# A nanobody against a halobacterial DUF192 protein

The target was a DUF192 domain-containing protein from Halobacteria, possibly a single domain of it.

Target sequence: MKLQHKSKEGEKISLATDVEIANTFLKKAIGLMGKKDLPEGYALMFRFNKTKPRTIHMIGVRTALDVLWVEDGTVNAVKTLPPWTGIGREAADMVIELPPQTATAVMPGDQITVEE

Starting nanobody, numbered sequentially along the chain: QVQLQESGGGLVQAGGSLRLSCAASGTTSSIYYTGWYRQAPGKERELVAGILSSGIIVYADSVKSRFTISRDNAKNTVYLQMNSLKPEDTAVYYCAAETVTEPLYFYWGQGTQVTVSS

However plausible, the structures and binding effects described here were computed, not measured.

## The CDR3 loop

The first mutant carried Pro103Gln, replacing a CDR3 proline that rested against the target's Lys28. In silico, the edit sharply lowered affinity relative to the starting design. The mutant could not be placed reliably on the target. Proline restricts the backbone, and it may have held the loop in a shape that fitted.

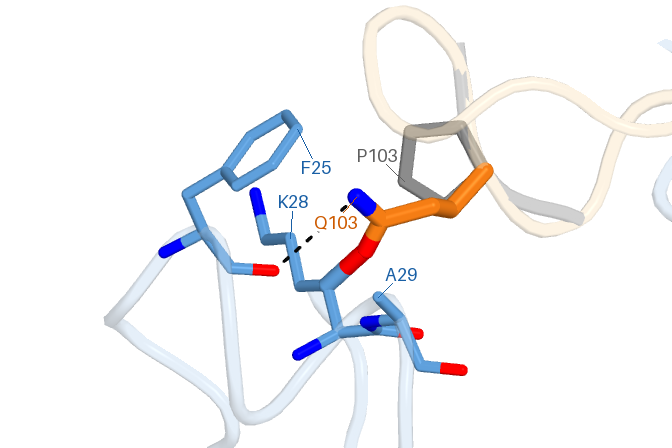
Pro103Gln is shown with the old side chain in gray, the new one in orange and the target's Phe25, Lys28 and Ala29 in blue. Each close-up shows one of several predicted models, with close polar atoms joined by dashes; the text goes by what most predictions agree on, which may be fewer bonds.

Val100Trp enlarged a CDR3 residue that only grazed the target's Phe25 and Ala29. Placed in the best design so far, it seemed inconsequential for predicted binding and was not kept. The binder's Pro103 gained contact with target Phe25, but the tryptophan itself touched as lightly as valine had, so its extra surface probably went unused.

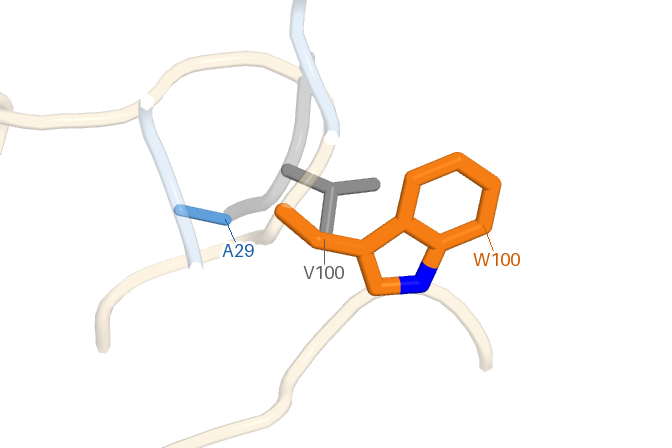
Val100Trp is shown beside the target's Ala29.

Thr101Gly/Leu104Tyr changed two CDR3 residues. Thr101 had brushed target Phe25. Leu104 had filled a pocket formed by the target's Phe46, Phe48, Arg54, Ile56 and Val95, while its backbone hydrogen-bonded to that of target Thr55. The computed comparison gave a large advantage to the best design so far. No dependable pose emerged. Glycine may have loosened the loop, or tyrosine may have crowded the pocket.

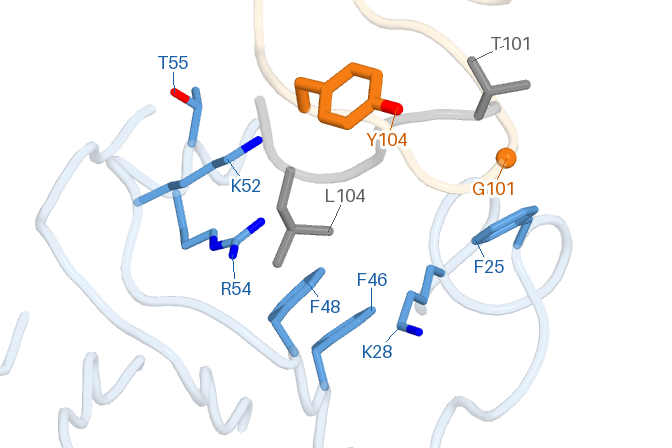
Thr101Gly/Leu104Tyr is laid onto the earlier design's pose, with target residues including Phe25, Phe46, Phe48 and Thr55.

## CDR1 and CDR2 around the target's Ile59

Val58Gly removed a CDR2 side chain that lay against the target's Ile59 and Trp84. After this edit, the binder was predicted to hold on more tightly, and the mutant became the best design so far. Glycine hardly reached either residue, but the binder's Ile56 now met target Trp84. Removing bulk or freeing the backbone may have let CDR2 settle more comfortably.

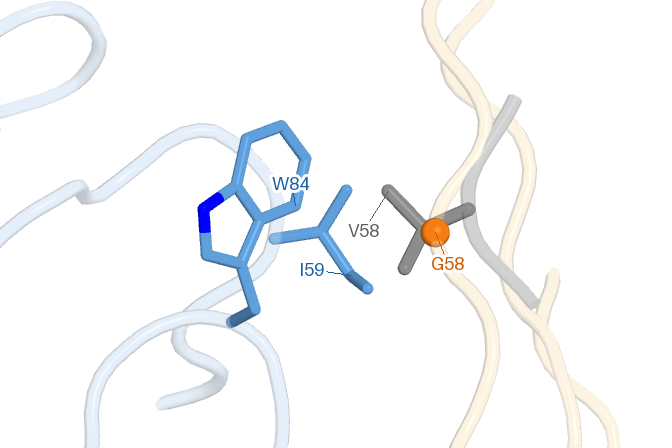
Val58Gly is shown with the target's Ile59 and Trp84.

Tyr33Arg/Gly50Ser altered a CDR1 tyrosine that leaned on the target's His57 and Ile59, and a CDR2 glycine that skimmed the same Ile59. In silico, the pair greatly reduced affinity and left the pose uncertain. A charged chain could be a poor substitute for a ring beside isoleucine, or serine may have lacked room. Neither edit was tried alone.

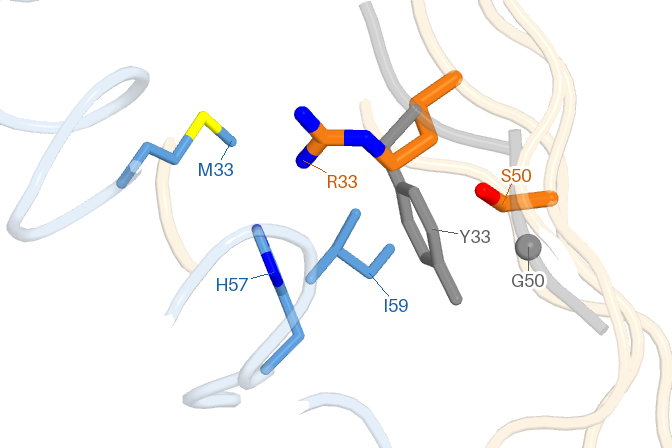
Tyr33Arg/Gly50Ser is shown with the target's Met33, His57 and Ile59.

Tyr32Val replaced a CDR1 tyrosine that touched target Ala29 and hydrogen-bonded to its backbone and to target His57. The edit seemed favorable to predicted binding and was carried forward alongside Val58Gly. Valine made no lasting contact with the target, so the contacts did not explain the gain. The tyrosine's hydrogen bonds were apparently dispensable.

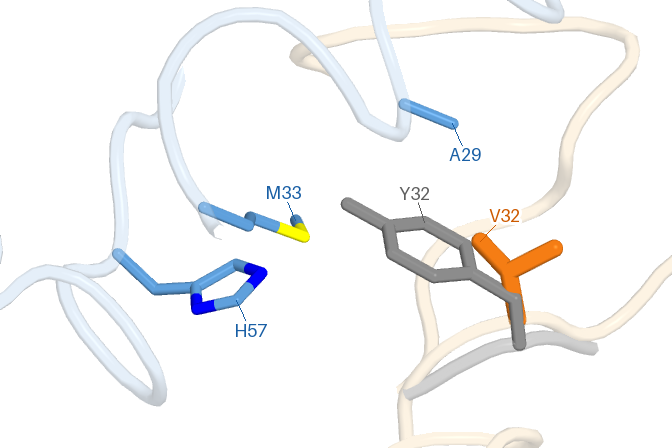
Tyr32Val is shown near the target's Ala29, Met33 and His57.

## Contacts with the target's Lys28 and Trp84

Pro103Val revisited the CDR3 proline, which by then lay against both Phe25 and Lys28 of the target. The modelled advantage went heavily to the best design so far, and the mutant found no convincing position. Since polar glutamine and nonpolar valine fared alike, proline's ring and backbone geometry probably mattered more than hydrophobicity alone.

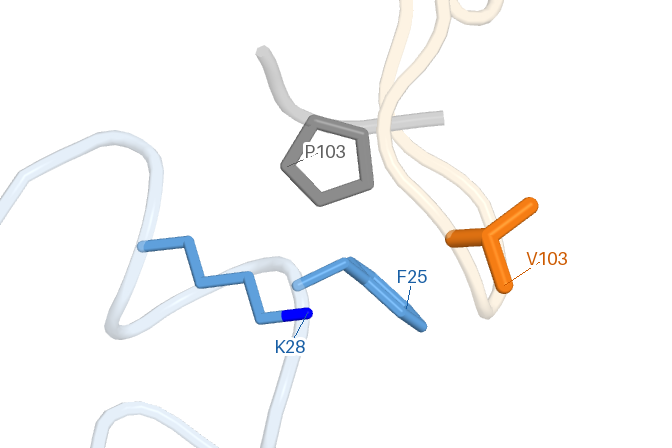
Pro103Val is laid onto the earlier design's pose beside the target's Phe25 and Lys28.

Ile56Arg/Tyr59Trp changed two CDR2 residues: the binder's Ile56, in contact with target Trp84, and its Tyr59, at the edge of target Thr85. After these edits, the binder was expected to hold on far more loosely. Its placement was unresolved. Trading a compact nonpolar contact for a charge was a plausible cause, although the tryptophan could also have contributed.

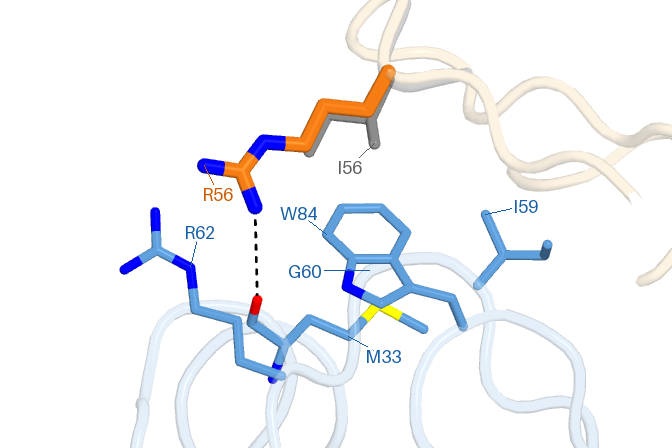
Ile56Arg is shown with target residues including Ile59, Arg62 and Trp84.

## The pocket and strand beside the target's Thr55

Leu104Gln put an amide in place of the leucine that occupied the target's Phe46 and Phe48 pocket. In silico, it lowered affinity. Glutamine kept the backbone bond to target Thr55 and still touched target Phe46, Phe48 and Ile56, but lost Arg54 and Val95. Burying a polar group without a hydrogen-bond partner was the likely cost.

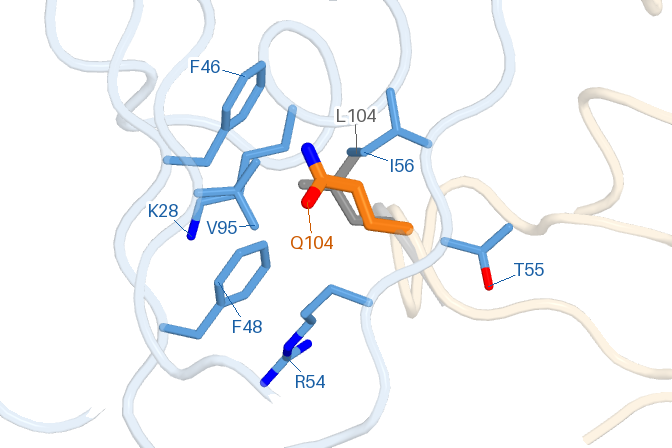
Leu104Gln is shown among target residues including Phe46, Phe48, Ile56 and Val95.

Leu104Lys replaced the same pocket-filling leucine. In the best design so far, it seemed to make no difference to predicted binding, and leucine stayed. Lysine kept and lost the same contacts as glutamine, but added a hydrogen bond to the backbone of target Lys28, while the binder's Tyr105 met target Lys52. Its long hydrocarbon stem probably lined the pocket while its amine found a partner, offsetting the losses.

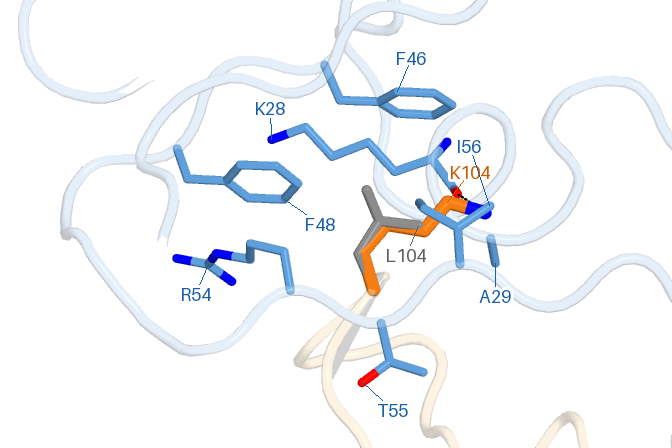
Leu104Lys is shown with target residues including Lys28, Phe46, Phe48 and Ile56.

Phe106Met exchanged a CDR3 ring that covered the target's Thr55 and His57. The computed comparison was a tie, and phenylalanine was retained. Methionine preserved both contacts. The binder's Trp108 reached target Ile87, while its Glu102 lost a salt bridge to target Lys52. A flexible nonpolar chain apparently served as well as a ring.

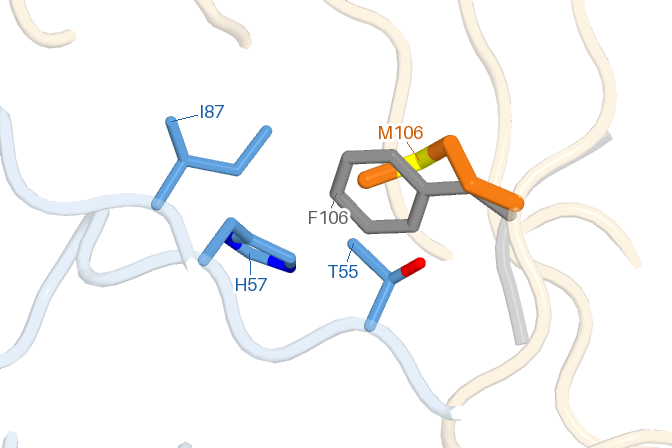
Phe106Met is shown with the target's Thr55, His57 and Ile87.

Phe106Glu brought a carboxylate to that same contact with target Thr55 and His57. After this edit, the binder's predicted hold was much looser, with no trustworthy pose. Taken with the methionine result, this suggested that the site needed nonpolar cover and could not repay the cost of stripping water from a charge.

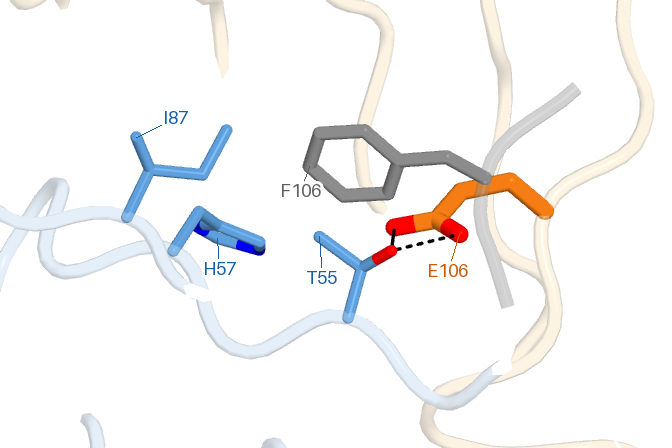
Phe106Glu is shown with the target's Thr55, His57 and Ile87.

## The rim and core of the interface

Val32Asp/Ile51Leu changed one residue each in CDR1 and CDR2, neither in steady contact with the target. In silico, the pair raised affinity, and the mutant became the best design so far. Aspartate lightly touched target Thr24, leucine stayed clear, and the binder's Val100 lost a contact with target Phe25. These shifts did not account for the gain. Aspartate might have suited the lysine-rich target helix nearby, but neither edit could be credited separately.

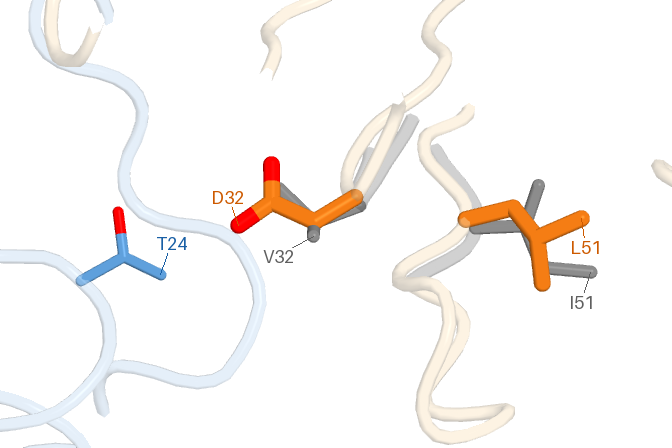
Val32Asp/Ile51Leu is shown with the target's Thr24.

Tyr59Leu/Leu104Trp altered the CDR2 tyrosine bordering target Thr85 and the CDR3 leucine in the pocket. Together they seemed strongly unfavorable to predicted binding. The binder's Leu59 made no steady contact. Tryptophan kept the backbone bond and touched the target's Lys27, Phe46, Phe48 and Ile56, but missed Arg54 and Val95. It may have been too broad to seat deeply, though the other edit could share the blame.

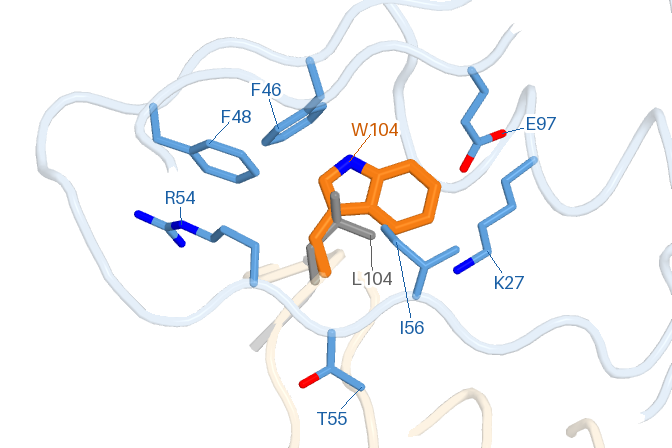
Leu104Trp is shown among target residues including Lys27, Phe46, Phe48 and Ile56.

Gly58Pro stiffened CDR2 where glycine only skirted the target's Ile59 and Trp84. The modelled comparison favored the best design so far by a wide margin. Proline pressed against both residues and the binder's Phe106 reached target Ile87, but its Tyr33 lost target His57. Valine and proline had each made more contact here than glycine yet fared worse, suggesting that this position needed space or backbone freedom.

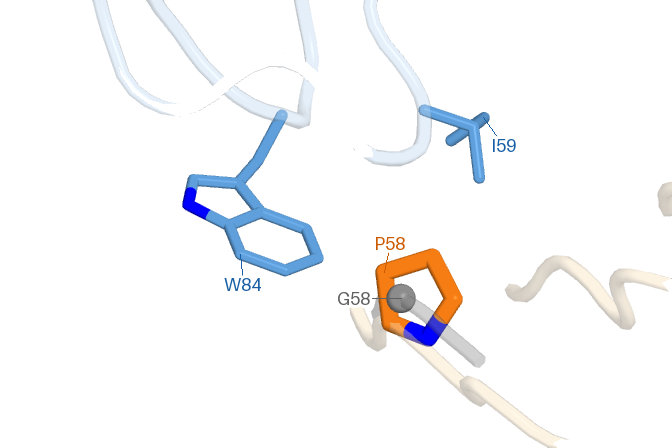
Gly58Pro is shown with the target's Ile59 and Trp84.

Leu52Trp/Leu104Phe enlarged the CDR2 leucine lying on target Ile59 and the leucine in the pocket. After these edits, the binder was predicted to hold on far more loosely. Tryptophan added the target's Lys28 and His57 and a hydrogen bond to the Ile59 backbone. Phenylalanine gained the target's Lys27 and Thr55 but lost Val95, and the binder's Pro103 met target Thr24. Either ring may have forced a poorer fit despite the added contacts.

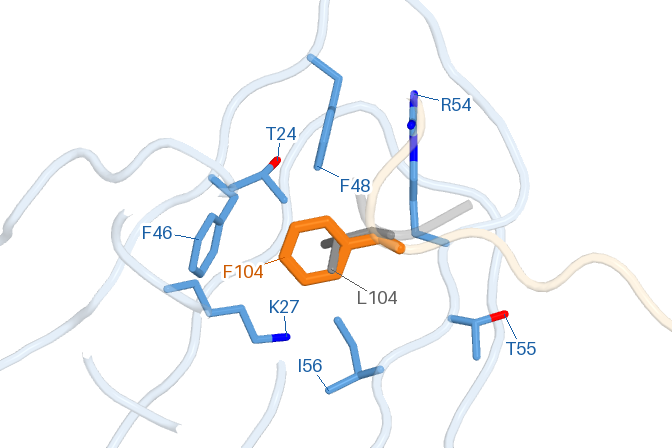
Leu104Phe is shown with target residues including Lys27, Phe46, Phe48 and Thr55.

## The interface as a whole

The best design overall carried Tyr32Asp/Ile51Leu/Val58Gly. It was predicted to bind far better than the starting nanobody, with moderate confidence in the modelled interface.

Final sequence: QVQLQESGGGLVQAGGSLRLSCAASGTTSSIDYTGWYRQAPGKERELVAGLLSSGIIGYADSVKSRFTISRDNAKNTVYLQMNSLKPEDTAVYYCAAETVTEPLYFYWGQGTQVTVSS

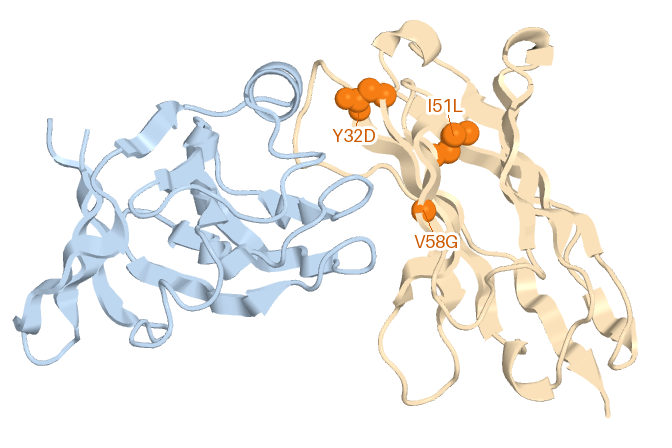
The final complex is shown with the target in pale blue, the binder in pale orange and the side chains that differ from the start as orange spheres.

The predictions favored a CDR3 anchored by Leu104, with its side chain in the target's Phe46 and Phe48 pocket and its backbone paired with target Thr55. Lysine was tolerated there, but glutamine was not. Every mutant with an aromatic residue at 104 fared much worse, although each carried a second edit. The loop also needed proline at 103 and a nonpolar residue, phenylalanine or methionine, at 106.

Around this anchor, the binder's Tyr33, Leu47 and Leu52 enclosed target Ile59, its Ile56 met target Trp84, and its Tyr37 met target Ile87. Binder Glu98 and Glu102 supplied polar links to target His57 and Lys52. The predictions preferred glycine at binder position 58 and a smaller residue than tyrosine at 32. They argued against replacing Pro103, putting a carboxylate at 106, stiffening position 58, or adding bulk merely to make more contacts.